Mutating a nanobody against CutA

The target is the divalent-cation tolerance protein CutA from Parashewanella.

Target sequence: MISTDKQLHLLITSVADLDQAKTLAKLLVNSKLAACVQCYPQVSSIYLWKGEICEDQEVILHIKCLKKHMPKLEKLIENHHPYDTPELIALPIDQSSEPYLDWIKTSTQP

Starting nanobody, numbered sequentially along the chain: DVQLQESGGGLVQAGGSLRLSCAASGSVSSFLVMGWWRQAPGKEREFVARISKNGIIRLADSVKGRFTISIDSAENTLALQMNRLKPEDTAVYYCFATLGYEYWGQGTQVTVSS

In silico complex, binder last:
Amino acid sequence: MISTDKQLHLLITSVADLDQAKTLAKLLVNSKLAACVQCYPQVSSIYLWKGEICEDQEVILHIKCLKKHMPKLEKLIENHHPYDTPELIALPIDQSSEPYLDWIKTSTQP
Amino acid sequence: DVQLQESGGGLVQAGGSLRLSCAASGSVSSFLVMGWWRQAPGKEREFVARISKNGIIRLADSVKGRFTISIDSAENTLALQMNRLKPEDTAVYYCFATLGYEYWGQGTQVTVSS
């Protein structure tokens, strides 16, 4: 495990179903701004909306990318996400195996 | 492959209405969003409206209450109803669709005279 020096980030967003998730994932990977997108189906999202408890089924996208591409990824997601106000959060990845970090760097040259 | 063709543009007086259409050829059954951007002379392309496959709509603040977006999935057509048009709505309007790539039409001119 090596330090990524905060170069590697995980972006997280969610959509309504697996087909939408795969379509968004392909867009992000084809842009060469994200190296890999993992889709996690069958998440129950529980939240308050206008004073009422809401429960939705969603699919979570875990998006592996470099920090330097995050501004463009944010715009791409904003423009193409099917929700009006989508979840979009980022976590720095402190450590990675060296071959994996190298692969991400070579895979994300937009 | 997806091809998008806009129609319905033209010249209209301020306060008038136009309906833009975008016909999609090819398979769009798995589209994420479809919508409209516009570009006025000397300006960057700007967002106008989009609709998701499940019917979730987003409109730019400048067109809320005046523009309505809809899709007929049976006919693979996207529509933009533009009411109470203003001279600042003058632009080339581009249809777009999101699948695994971004797809864009060639644009249709809308001109709103004062």

Every structure here is computed, and every statement about binding comes from a prediction, not a measurement.

What does T98N, in the binder's CDR3, do to the starting design? Prediction: binding is reduced. Thr98 packs against the target's Leu27 and His80 and hydrogen-bonds to His80, whereas the mutant cannot be placed reliably. Asparagine can also form hydrogen bonds, but may fit poorly without threonine's branched shape and methyl group.

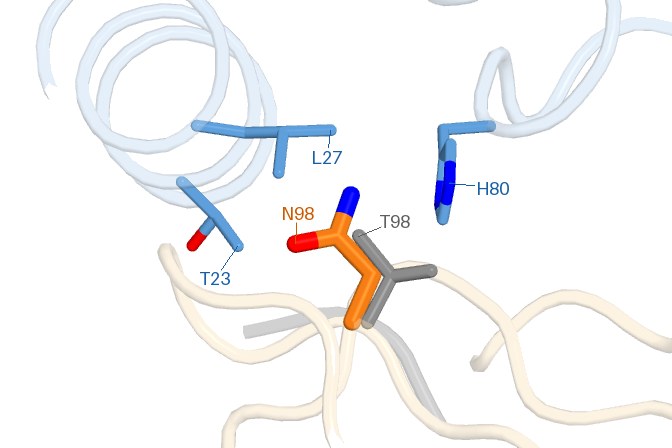
T98N beside target Thr23, Leu27 and His80, with the old side chain gray, the new one orange and target residues blue. Only one of the repeated predictions is pictured each time, with dashes for its possible hydrogen bonds; the discussion ignores those that don't recur across predictions.

How does Y101N, also in CDR3, fare? Prediction: the mutation is neutral. Tyr101 rests against the target's Asn30, and asparagine keeps that contact while adding a hydrogen bond. The ring seems dispensable, but with no gain the starting design stays.

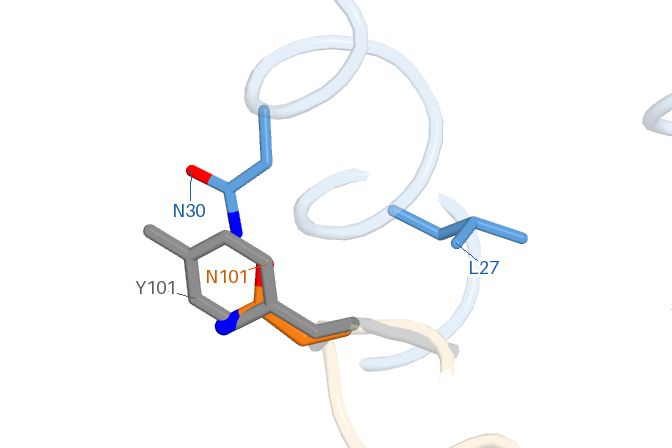
Y101N with target Leu27 and Asn30.

What about S30T in CDR1? Prediction: binding is unchanged. The binder's Ser30 only grazes the target's Thr23, and threonine makes no lasting contact, so little seems to be at stake.

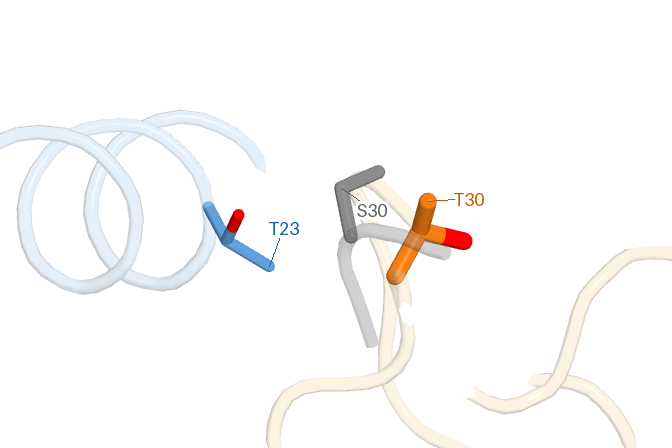
S30T with target Thr23.

Does I57L in CDR2 matter? Prediction: affinity stays about the same. Ile57 has no consistent contact with the target, and the similarly hydrophobic leucine merely brushes the target's Asp84.

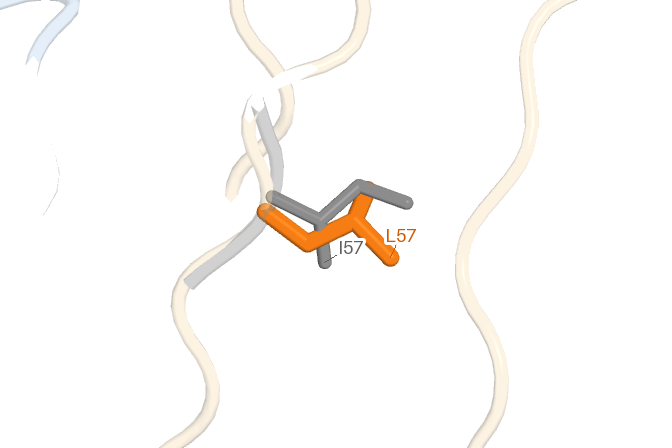
I57L, with no target residue near enough to draw.

What happens with L32A/S52L, spanning CDR1 and CDR2? Prediction: the mutant comes out far behind. Leu32 lies against the target's Gln20, Thr23, Leu24 and Pro82, and Ser52 against Pro82. The mutant has no dependable binding position. Alanine may leave a gap, or leucine may crowd the proline, but the pair cannot tell us which.

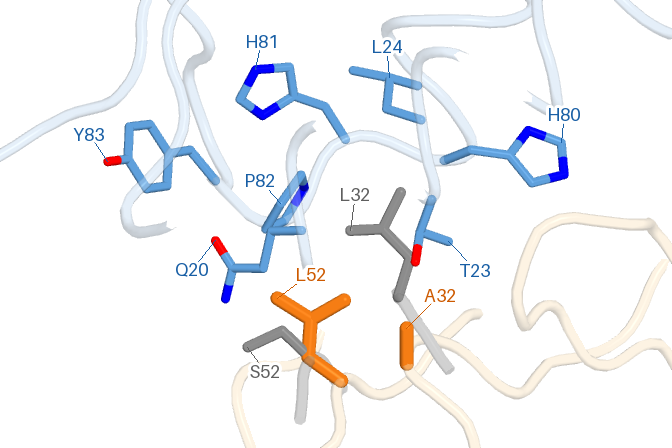
L32A/S52L with target Gln20, Thr23, Leu24, His80, His81, Pro82 and Tyr83.

How does S30H compare in CDR1? Prediction: the modelled interaction holds level. Where serine skims the target's Thr23, histidine packs against and hydrogen-bonds to Asp19, and its backbone bonds to Thr23. Meanwhile, the binder's Ile56 loses contact with the target's Tyr83. New contacts need not bring a net gain.

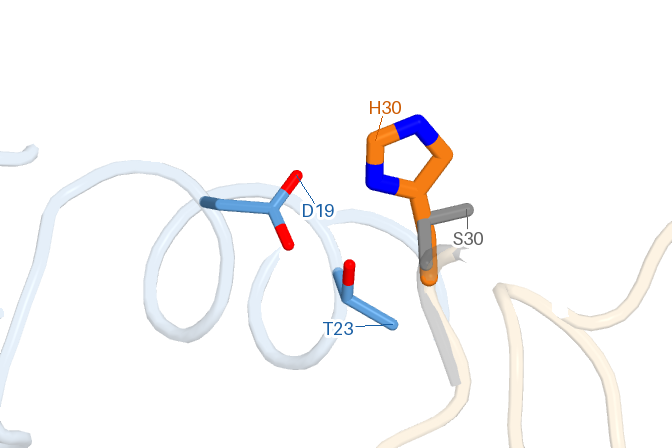
S30H with target Asp19 and Thr23.

What comes of S52T/L99V, in CDR2 and CDR3? Prediction: affinity is much lower. Ser52 sits against the target's Pro82 and Leu99 lightly touches Thr23, but the mutant finds no convincing arrangement. Both replacements branch close to the backbone, which could strain either loop, though their effects cannot be separated.

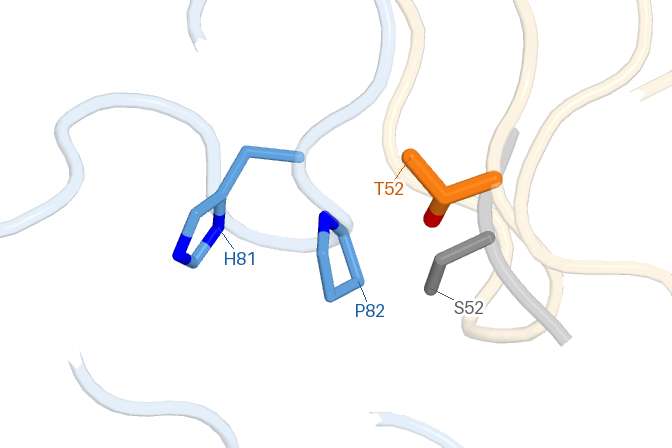
S52T, from the double mutant, with target His81 and Pro82.

Where does F96Y/G100H, both in CDR3, land? Prediction: it comes out ahead. Tyr96 packs against the target's His80 as phenylalanine does. His100 keeps glycine's backbone hydrogen bond to the target's Asn30 and adds packing against Lys26. Elsewhere, the binder's Arg50 gains a bond to the backbone of target Asn79, while binder Ile56 loses contact with Tyr83. Covering more of the target's helix may help, but neither mutation can take the credit alone. Both carry forward in the best design so far.

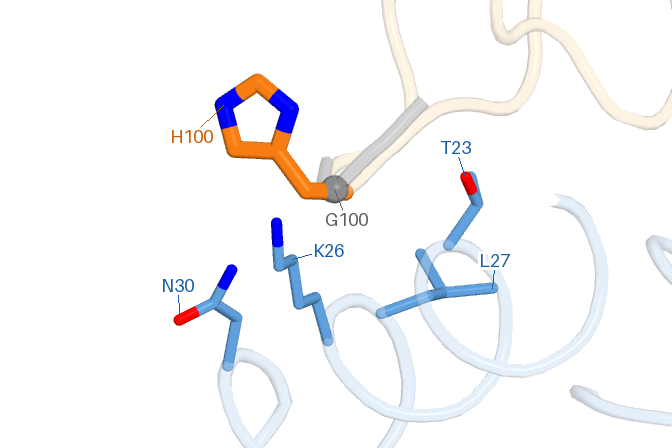
G100H, from the double mutant, with target Thr23, Lys26, Leu27 and Asn30.

What does R50Y in CDR2 do to that design? Prediction: it is strongly deleterious. Arg50 hydrogen-bonds to the target's backbone at Glu78, Asn79, His81 and Tyr83, where a helix gives way to a loop. With tyrosine, no reliable complex emerges. Arginine's guanidinium group can donate to several carbonyls at once, which a tyrosine hydroxyl presumably cannot replace.

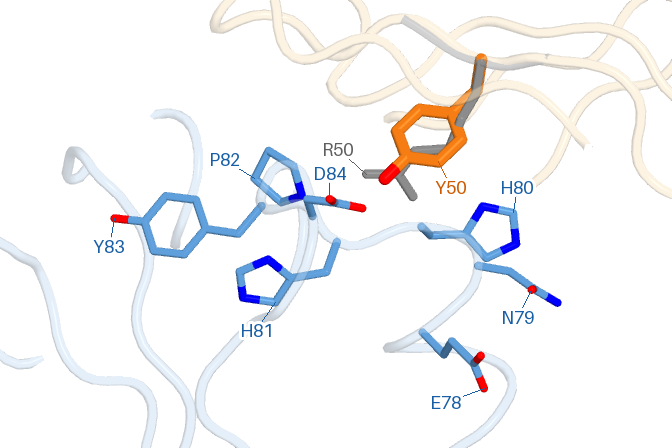
R50Y laid onto the earlier design's pose, with the target stretch from Glu78 to Asp84.

And L99S in CDR3? Prediction: the modelled interaction gets much weaker. Leu99 only brushes the target's Thr23 and Leu27, yet the serine mutant cannot be positioned with any certainty. Such light contacts do not explain the loss; leucine may support the loop's own shape.

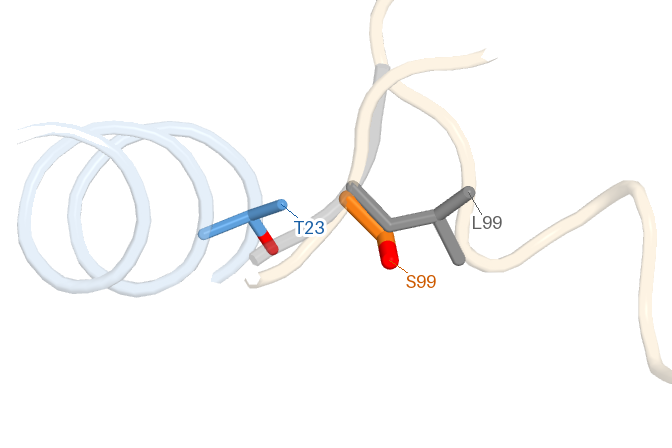
L99S with target Thr23.

What does S30K bring to CDR1? Prediction: binding is improved. In the best design so far, the backbone of Ser30 hydrogen-bonds to the target's Thr23, while Lys30 holds no persistent target contact. The contacts leave this gain unexplained. S30K joins F96Y/G100H.

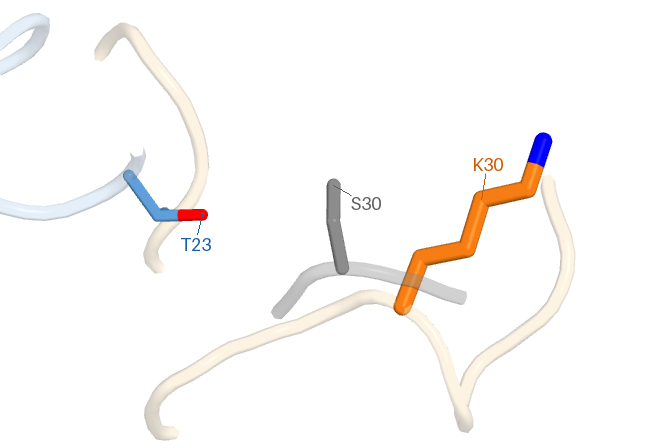
S30K with target Thr23.

How does E102I in CDR3 turn out? Prediction: affinity is much higher. Glu102 packs against and hydrogen-bonds to the target's His80. Isoleucine gives up the bond, keeps the packing and also reaches Leu27. A nonpolar side chain probably suits this partly hydrophobic patch better than a charge, which is costly to pull out of water. E102I is kept too.

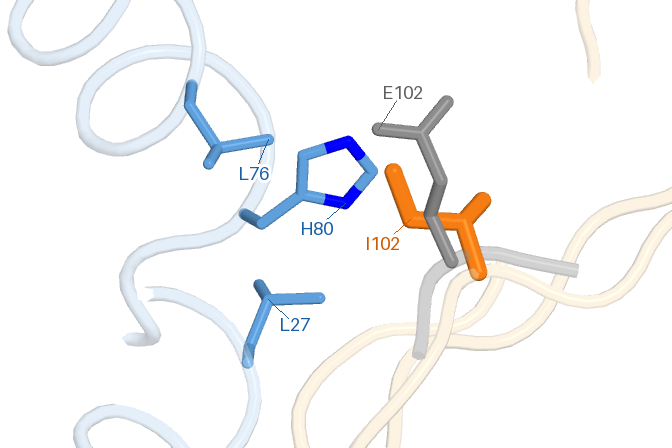
E102I with target Leu27, Leu76 and His80.

What follows from V33T/K53Q, in CDR1 and CDR2? Prediction: the mutant falls behind the best design so far. Thr33 packs against the target's His80 as valine does, and Gln53 keeps lysine's contact with Gln20 while adding a hydrogen bond. However, the binder's Arg50 loses its bond to the backbone of target Asn79. That loss, or a more polar neighbor for His80, might contribute, but neither mutation is tested alone.

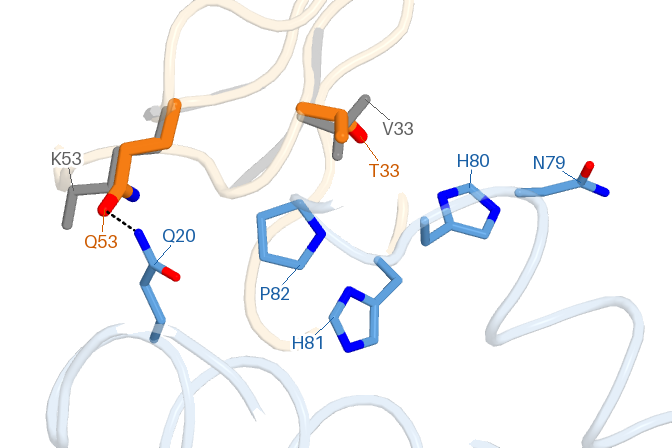
V33T/K53Q with target Gln20, Asn79, His80, His81 and Pro82.

What is the effect of L32D/I102R, in CDR1 and CDR3? Prediction: binding is sharply reduced. Leu32 covers the target's Gln20, Thr23, Leu24 and Pro82, and Ile102 covers Leu27 and His80. The mutant settles into no trustworthy position. Each mutation puts a charge where a hydrophobic side chain packs, so either or both could be responsible.

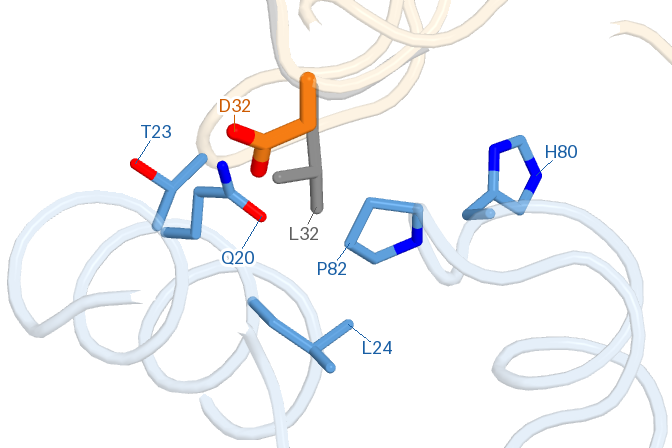
L32D, from the double mutant laid onto the earlier design's pose, with target Gln20, Thr23, Leu24, His80 and Pro82.

How does S52Y in CDR2 perform? Prediction: the modelled interaction gets weaker. Ser52 packs against the target's Pro82 and hydrogen-bonds to its backbone. Tyrosine bonds to the Glu78 backbone instead and spreads across Pro82, Tyr83 and Asp84, while binder Lys53 gains a backbone bond with Pro82. The binder's Arg50, though, loses its bonds to the target backbone at Asn79, His81 and Tyr83, engaging the Asn79 side chain instead. The ring seems to displace a more valuable network than it creates.

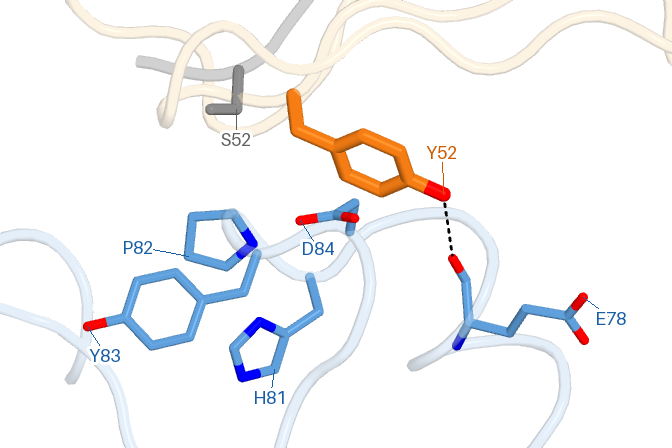
S52Y with target Glu78, His81, Pro82, Tyr83 and Asp84.

What about I102Y in CDR3? Prediction: the mutation is highly deleterious. Ile102 fits against the target's Leu27 and His80, whereas the tyrosine mutant's placement is uncertain. Since both glutamate and isoleucine are accommodated here, the rigid ring may simply be too bulky.

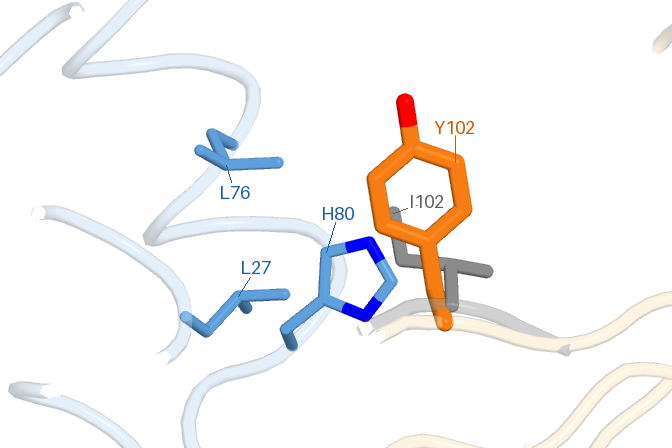
I102Y with target Leu27, Leu76 and His80.

What does L32I do in CDR1? Prediction: affinity is far lower. Isoleucine retains leucine's packing against the target's Gln20, Thr23 and Leu24 but loses Pro82. The two side chains are isomers, so shape probably matters: leucine's branch, farther from the backbone, appears to bridge the target's helix and loop.

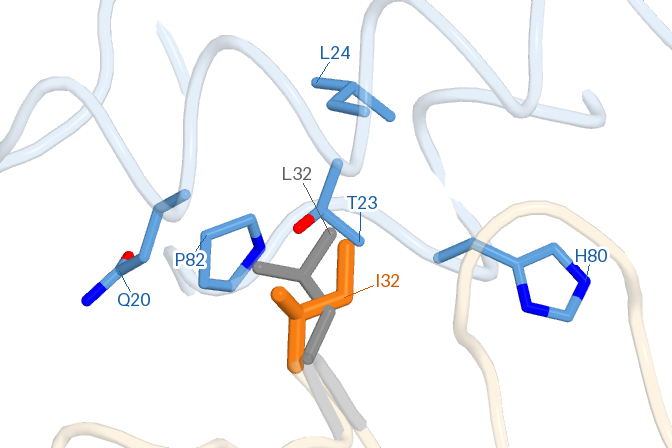
L32I with target Gln20, Thr23, Leu24, His80 and Pro82.

The best design overall carries S30K/F96Y/G100H/E102I. Its predicted binding is far better than that of the starting nanobody, and its interface is modelled with confidence.

Final sequence: DVQLQESGGGLVQAGGSLRLSCAASGSVSKFLVMGWWRQAPGKEREFVARISKNGIIRLADSVKGRFTISIDSAENTLALQMNRLKPEDTAVYYCYATLHYIYWGQGTQVTVSS

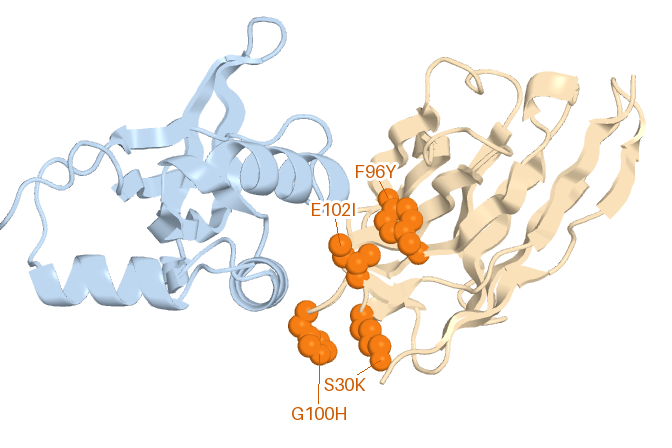
The final complex, with the target pale blue, the binder pale orange and the side chains that differ from the start as orange spheres.

What, then, does CutA want from a binder? The predictions favor close packing around the target's Leu27 and His80, with a compact hydrophobic isoleucine at binder position 102 and a threonine at 98 that hydrogen-bonds to His80. Binder Val33 and Tyr96 also pack against that histidine, while His100 and Tyr101 meet the target's helix at Lys26 and Asn30. Leucine is favored at 32, spanning the target's Leu24 and Pro82, and at 99, despite its light contact.

Along the target's Glu78 to Asp84, the predictions favor arginine at binder position 50 to bond with the backbone, and a small serine beside it at 52. The binder's Arg58 adds a salt bridge to Asp84, though it is never varied. Binder positions 30, 57 and 101 tolerate the substitutions tried, with lysine preferred at 30 for unclear reasons. The changes to avoid, on these predictions, are aromatic rings at 50, 52 or 102, asparagine at 98, serine at 99, even a subtle reshaping of Leu32, and probably charges at the hydrophobic contacts.